The target is the flagellar protein FliJ from Eubacteriales.

Target sequence: MAKFKFSLKSVEKYRNITLDEAKAHYAKAVADVGRQEQVISKINEEIANINRELNEKNSQGITILEYQGYKVYIKIQENNLKNEEEKLKGLKKIENRRRRELITAKTDVMSIEKLREKRFEEHRKEEGKKEALATEEFISNQLSSRK

Starting binder: SSTIDRLRAHAKEVKAEVQRRLRAGLGDPQDLRNSIQDLKNGIAELLRIKRSGLSAAEKQKRVRKIMVLVAGILNLFGMSVDKLQEIAR

Computed backbone of the complex, before any changes:
Amino acid sequence: MAKFKFSLKSVEKYRNITLDEAKAHYAKAVADVGRQEQVISKINEEIANINRELNEKNSQGITILEYQGYKVYIKIQENNLKNEEEKLKGLKKIENRRRRELITAKTDVMSIEKLREKRFEEHRKEEGKKEALATEEFISNQLSSRK
Amino acid sequence: SSTIDRLRAHAKEVKAEVQRRLRAGLGDPQDLRNSIQDLKNGIAELLRIKRSGLSAAEKQKRVRKIMVLVAGILNLFGMSVDKLQEIAR
């Protein structure tokens, strides 16, 4: 049975390399989003903590300077939160792009794998025809040589 | 640079503003001096907390109280919320 040679072997290799790169890019984008979500969560926790402390201090009596300090620090954290939320929007856009690229790369690999399967089946059928013909020729030669 | 280094740099700006107000006769001189001393003490305490063996949670609680004081003082002497945001980040 002759060896199967797939004419698009180089394209298949390239598409698999592209798929591996897309997987890595997507994994990084997912990780970046997760890290940014943790940053935002910590800022929200700090705002809650600041407000809790302000409420406790206010019920116990608070100086004007203390009160202004709390209000300023809350505003600082709220501005930080807004900035980090904008950064998250950007990271999510990148994540969505990488996900689409990964899907495309997977589809491209799948399509060439299906073509490889088709070509292998065509090869297998053609080799079977050759084997059958060789068997018929062998039998015919054996019969004619008796004589 | 660290947060403490950024605070030290801005403390120099506040010291200059306090000196300007003292020269101009603006505000109570003792309150101005107390504000600078409180700022310096706050920065020193941030360093002590950083070096301490306290848990991360306890450090955060103590740092919050000091940052509230420091942010209030810096803002009182003209540092914008945008600049304070950079320090606190």
């Amino acid at each position: 049975m002759a060896k199967f040679k797939f004419s698009l072997k180089s394209v298949e290799k390239y598409r698999n390399i592209t798929l591996d790169e897309a997987k890595a890019h997507y994994a990084k984008a997912v990780a970046d989003v997760g890290r940014q979500e943790q940053v935002i969560s910590k800022i929200n926790e700090e705002i809650a903590n600041i407000n809790r402390e302000l409420n406790e201090k206010n019920s116990q009596g608070i100086t004007i300077l203390e009160y202004q300090g709390y209000k300023v620090y809350i505003k600082i954290q709220e501005n930080n939160l807004k900035n980090e939320e904008e950064k998250l929007k950007g990271l999510k856009k990148i994540e969505n792009r990488r996900r689409r690229e990964l899907i495309t790369a997977k589809t491209d690999v799948m399509s060439i794998e299906k073509l490889r399967e088709k070509r292998f089946e065509e090869h297998r059928k053609e080799e079977g025809k050759k084997e059958a013909l060789a068997t018929e020729e062998f039998i015919s030669n054996q019969l004619s040589s008796r004589k | 640079s660290s947060t403490i280094d950024r605070l030290r740099a801005h403390a120099k700006e506040v010291k200059a503003e306090v000196q300007r107000r003292l020269r101009a006769g603006l505000g109570d001189p003792q309150d101005l001096r107390n504000s600078i001393q409180d700022l310096k003490n706050g920065i020193a305490e941030l360093l002590r907390i950083k070096r301490s063996g306290l848990s991360a949670a306890e450090k955060q609680k103590r740092v919050r109280k000091i940052m509230v004081l420091v942010a209030g003082i810096l803002n009182l002497f003209g540092m914008s919320v945008d600049k304070l945001q950079e320090i606190a980040r």

All structures here are computed, and each reported shift in binding reflects how a prediction rates the interface, with nothing measured.

## Variant 1

Q: What do p.Met67Phe and p.Gln85Arg do to the starting binder?

A: The variant scores below it and has no reliable pose. Originally, Met67 packs against target Tyr73, while Gln85 lies against target Ile76 and hydrogen-bonds to the Asn79 backbone and Asn80. A rigid ring or a longer, charged side chain may fit these sites poorly.

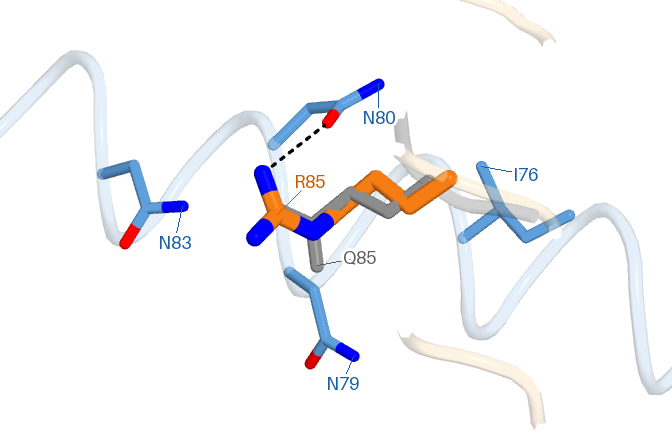
p.Gln85Arg beside target Ile76, Asn79, Asn80 and Asn83, with the old side chain gray, the new orange and target residues blue. Dashes in these pictures mark polar contacts in a single prediction; the text counts only contacts that most of the models share.

## Variant 2

Q: How does the starting binder take p.Leu69Phe and p.Ala71Glu?

A: The pair is predicted to destabilize the complex greatly, leaving the binding position uncertain. Leu69 has no lasting target contact, but Ala71 rests on target Val72. Glutamate there would press a charge against a hydrophobic surface, a plausible cost, though Phe69 could contribute.

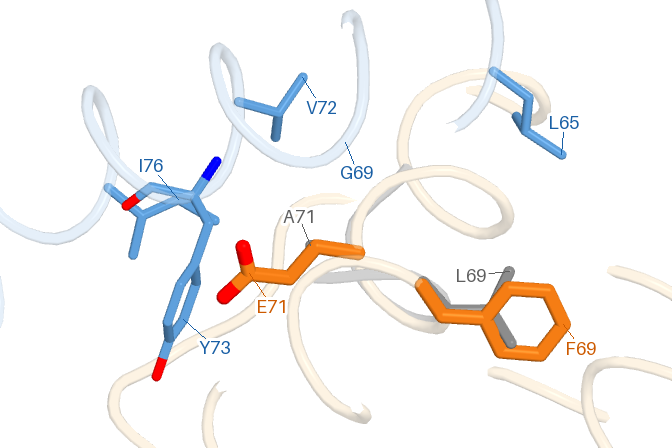
p.Leu69Phe and p.Ala71Glu overlaid on the earlier pose, with target Leu65, Gly69, Val72, Tyr73 and Ile76.

## Variant 3

Q: What follows from p.Arg51Lys and p.Arg89Glu?

A: This variant scores above the start and becomes the running best. Position 51 holds no steady target contact either way, and Glu89 gives up arginine's faint touch on target Asn80. The contacts do not explain the gain.

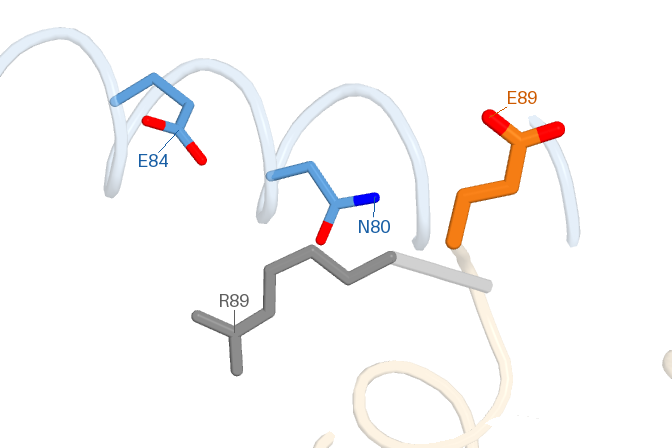
p.Arg89Glu with target Asn80 and Glu84.

## Variant 4

Q: What happens with p.His10Tyr, p.Leu76Gln and the reversal p.Glu89Arg?

A: Together they are predicted to stabilize the complex, and all are carried forward. Positions 10 and 89 make no consistent target contact before or after. Gln76 grazes target Leu65, which leucine did not, but that is too little to single it out.

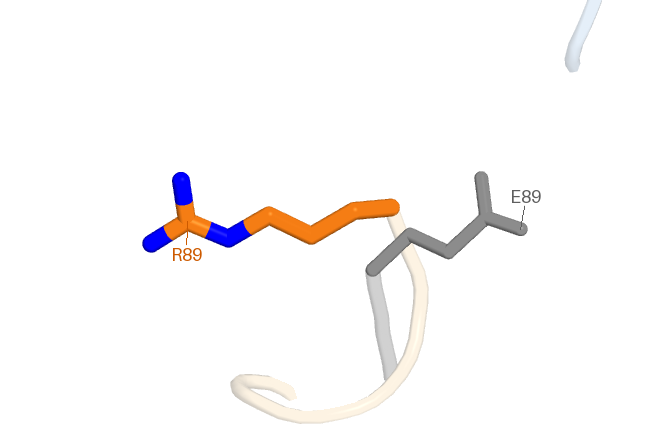
p.Glu89Arg, with no target residue near enough to draw.

## Variant 5

Q: How do p.Thr3Lys and p.Ala44Lys compare with the running best?

A: They score below it and are dropped. Neither position engages the target with either side chain. Elsewhere, binder Gln85 gains packing against target Ile76 and Asn80, while binder Val81 loses target Lys75. Any effect of the added positive charges seems indirect.

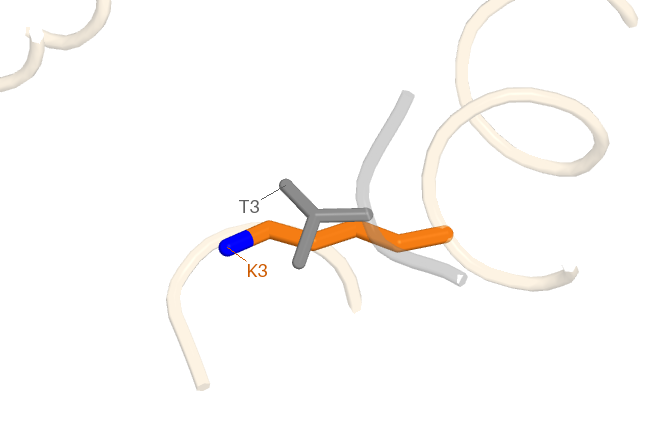
p.Thr3Lys, with no target residue within drawing range.

## Variant 6

Q: What is the effect of p.Gln76Leu with p.Leu84Ile?

A: The pair is predicted to destabilize the complex. Binder residue 76 still brushes target Leu65, residue 84 still packs against target Ile76, and Gln85 now does so too. Isoleucine branches closer to the backbone than leucine and may suit helix 4 less well, but the contacts show no clear cause.

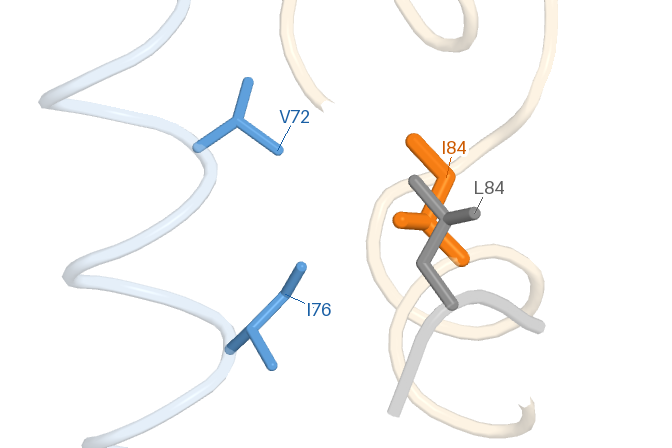
p.Leu84Ile beside target Val72 and Ile76.

## Variant 7

Q: Where do p.Lys65Arg, p.Asn75Gly and p.Leu84Ile leave the design?

A: It scores far below the running best. Lys65 lightly touches target Glu53, whereas Arg65 sits near the like charge of target Lys57. Gly75 loses asparagine's packing on target Val72 and only skims Gln68, while Ile84 stays on target Ile76. Repulsion, lost packing and a more flexible helix 3 could all contribute.

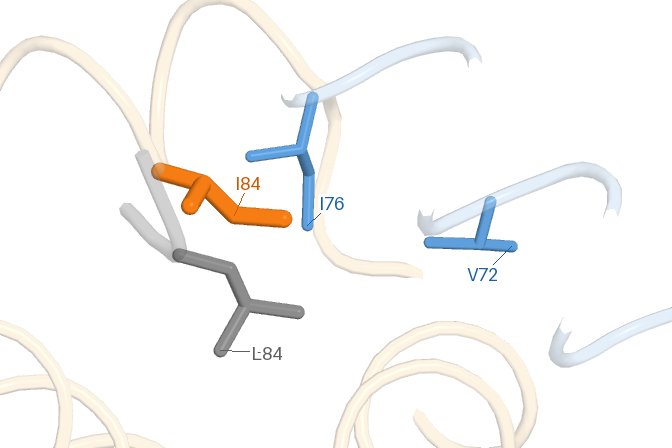
p.Leu84Ile in this variant, with target Val72 and Ile76.

## Variant 8

Q: What comes of p.Gly72Pro, p.Gln76Ala and p.Leu84Ile?

A: They are predicted to destabilize the complex severely. Pro72 presses on target Gly69, which glycine only grazes, Ala76 loses target Leu65, and Ile84 scarcely reaches target Ile76. Binder Arg64, Val68 and Asn75 also lose packing on target Glu53, Tyr73 and Val72, respectively. Proline cannot donate a backbone hydrogen bond, so a distorted helix 3 may explain these scattered losses.

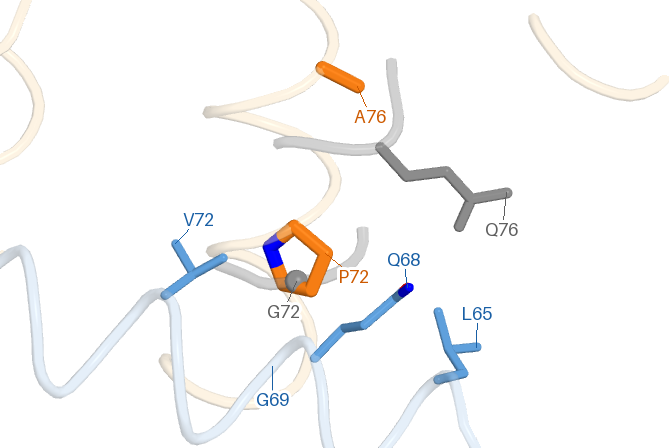
p.Gly72Pro and p.Gln76Ala with target Leu65, Gln68, Gly69 and Val72.

## Variant 9

Q: How do p.Gln60Arg, p.Met67Leu and p.Gln85Asn fare?

A: The variant scores far below the running best. Arg60 loses glutamine's hydrogen bond to target Glu46 and forms no salt bridge instead. Leu67 keeps the contact with target Tyr73. The shorter Asn85 gives up packing on target Asn79 and the hydrogen bond to Asn80, only brushing that patch. Glutamine's reach and amide group probably matter at these sites.

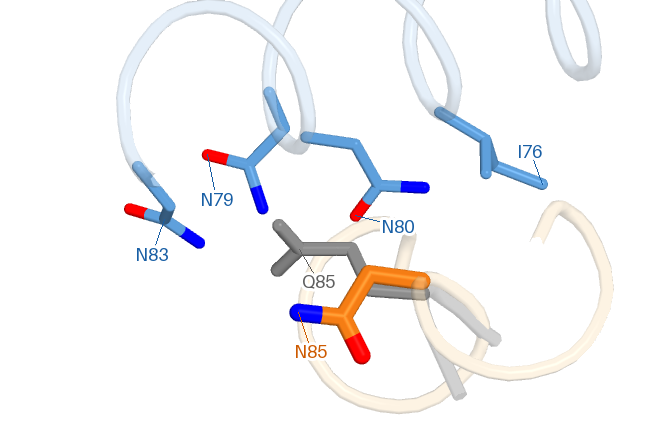
p.Gln85Asn with target Ile76, Asn79, Asn80 and Asn83.

## Variant 10

Q: What do p.Gln60Tyr and p.Val81Glu bring?

A: They are predicted to destabilize the complex substantially. Tyr60 lies against target Glu46 without the hydrogen bond. Glu81 trades valine's packing on target Lys75 and Ile76 for a salt bridge to Lys75. Binder Gln85 gains a hydrogen bond to the target Ile76 backbone, and binder Ala88 packs against that residue. These gains apparently fall short, perhaps because exposed salt bridges compete with water.

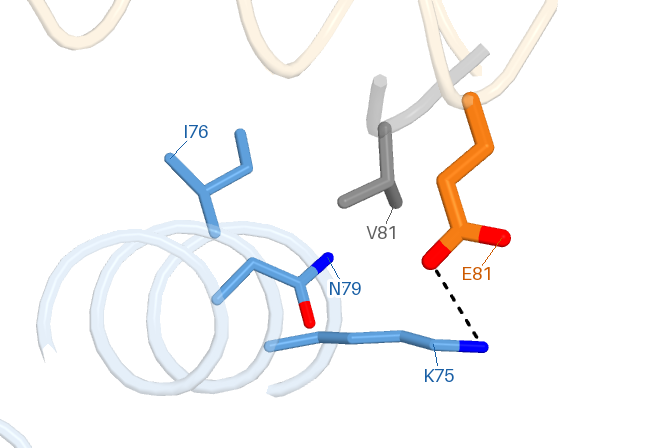
p.Val81Glu with target Lys75, Ile76 and Asn79.

## Variant 11

Q: How does the running best respond to p.Arg64Thr, p.Gly72Asp and p.Leu84Phe?

A: The result scores far below it, with no dependable pose. Arg64 normally packs along target Glu46, Asn49, Ile50 and Glu53, forming salt bridges with the glutamates, and threonine lacks both its length and charge. Asp72 could crowd target Gly69, and Phe84 may be too bulky against target Ile76. Any of these could be responsible.

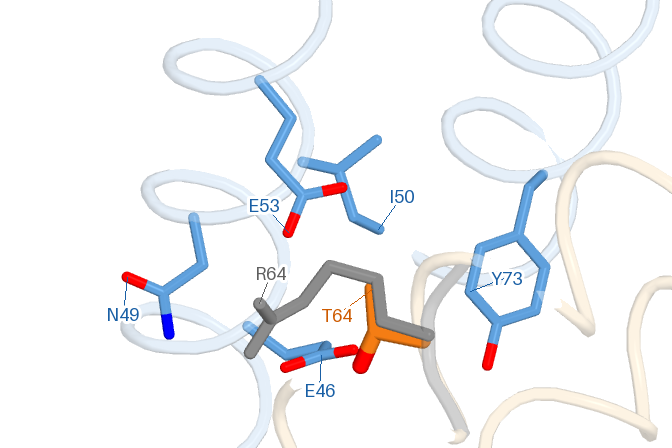
p.Arg64Thr overlaid on the earlier pose, with target Glu46, Asn49, Ile50, Glu53 and Tyr73.

## Variant 12

Q: What results from p.Val18Leu, p.Gly42Ala and p.Ala56Pro?

A: The variant scores above the running best and replaces it. None of these positions contacts the target steadily, yet the interface shifts. Binder Ala71 gains target Tyr73, and Gln85 gains packing on target Ile76 and a backbone hydrogen bond to Asn80. Binder Val81 and Gln85 lose target Lys75 and Asn79, respectively. Leucine and alanine favor helices, and proline is often tolerated at a helix's start, so a firmer fold is one possible explanation.

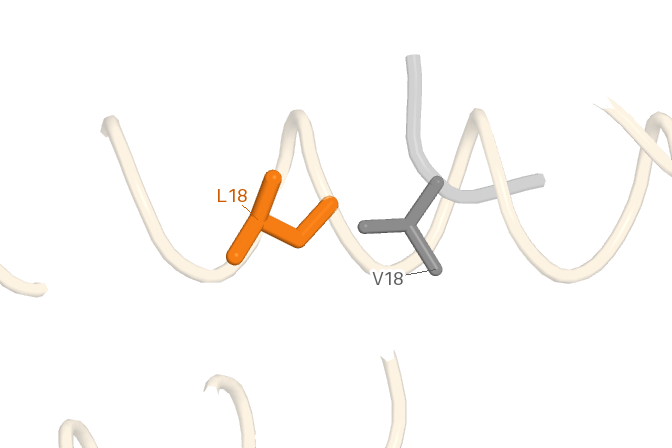
p.Val18Leu, with no target residue close enough to show.

## Variant 13

Q: What do p.Leu26Lys and p.Gln76Leu do?

A: The variant scores about level with the running best, which stays. Loop position 26 has no regular target contact, and either side chain at binder position 76 packs against target Leu65. This hints that p.Leu84Ile was the cost in variant 6, although the background differs.

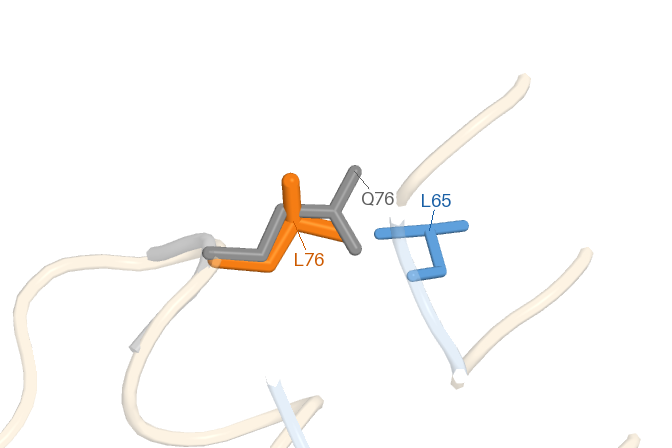
p.Gln76Leu beside target Leu65.

## Variant 14

Q: What happens with p.Lys65Gln and p.Leu84Lys?

A: A large destabilization of the complex is predicted. Gln65 grazes target Glu53 as lysine does. Lys84 still lies on target Ile76, now joined by binder Ile87, but binder Val81 loses that contact. The hydrogen bond from Gln60 to target Glu46 and Gln85's backbone bond to target Asn80 also disappear. A charge on this hydrophobic patch may unsettle the whole pose.

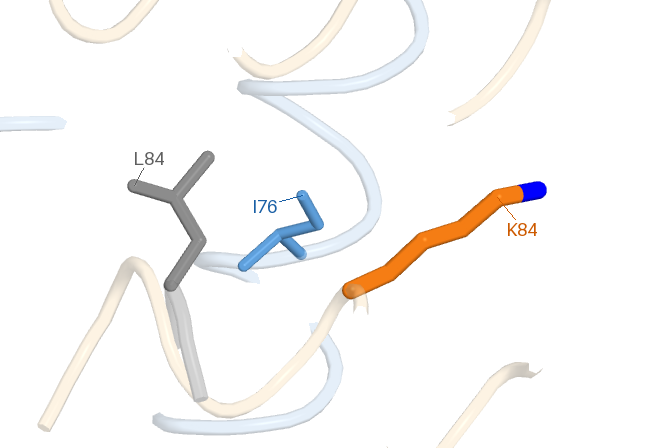
p.Leu84Lys beside target Ile76, with the old binder overlaid on the new pose.

## Variant 15

Q: How do p.Leu26Lys, p.Gln30Glu and p.Gln76Leu compare with the running best?

A: They leave predicted stability essentially unchanged and are not kept. Positions 26 and 30 make no steady target contact, and Leu76 retains the packing on target Leu65. Only Glu30 distinguishes this from variant 13, so its charge appears to matter little.

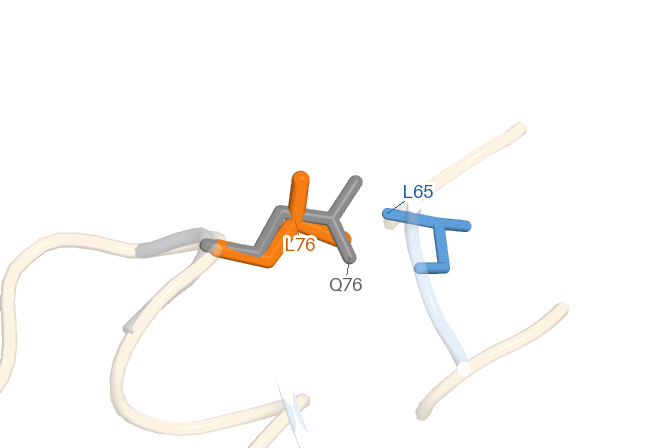
p.Gln76Leu in this variant, next to target Leu65.

## Variant 16

Q: What is the outcome of p.Ala71Met with p.Leu84Asn?

A: The pair scores far below the running best. Met71 keeps alanine's contacts with target Val72 and Tyr73 and also reaches target Ile76, where the polar Asn84 still sits. Binder Arg64 gains target Tyr73, but Val68 and Ala88 lose it. Methionine may wedge the helices apart, and asparagine offers less hydrophobic surface than leucine.

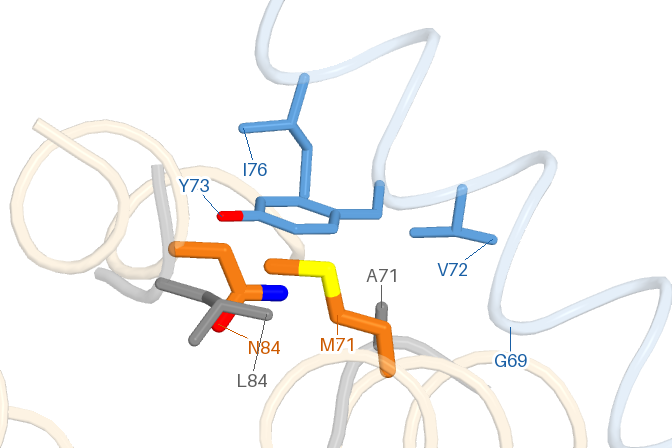
p.Ala71Met and p.Leu84Asn with target Gly69, Val72, Tyr73 and Ile76.

## What the predictions favor

Variant 12 is the overall best, scoring far above the start with a confidently modelled interface. It carries p.His10Tyr, p.Val18Leu, p.Gly42Ala, p.Arg51Lys, p.Ala56Pro and p.Leu76Gln.

Final binder: SSTIDRLRAYAKEVKAELQRRLRAGLGDPQDLRNSIQDLKNAIAELLRIKKSGLSPAEKQKRVRKIMVLVAGILNQFGMSVDKLQEIAR

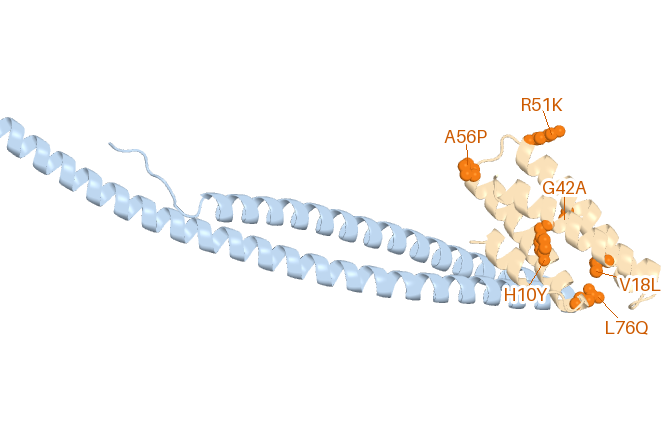
The final complex, with the target pale blue, the binder pale orange and side chains that differ from the start as orange spheres.

The predictions favor keeping the contacts of binder helices 3 and 4, with gains coming mostly from changes outside the interface. Since changes came in groups, individual preferences are inferences.

At one end, Gln60 supplies a hydrogen bond to target Glu46, and the long, positive Arg64 bridges target Glu46 and Glu53. In the middle, binder Met67, Val68, Ala71 and Ala88 give target Tyr73 a nonpolar surface, while Ala71 and Asn75 cover target Val72. Small residues appear to suit binder positions 71 and 72, and position 76 accepts glutamine or leucine against target Leu65.

At the other end, target Ile76 favors hydrophobic Val81 and Leu84, and every variant replacing Leu84 scores lower. Gln85 has the reach to hydrogen-bond with target Asn80. Binder Arg89 forms a salt bridge with target Glu84 but also lies near the like-charged Lys87, so its value is unclear.

The predictions argue against charge or extra bulk on the hydrophobic patch, proline or added glycine in the middle of helix 3, and loss of the polar contacts at binder positions 60, 64 and 85.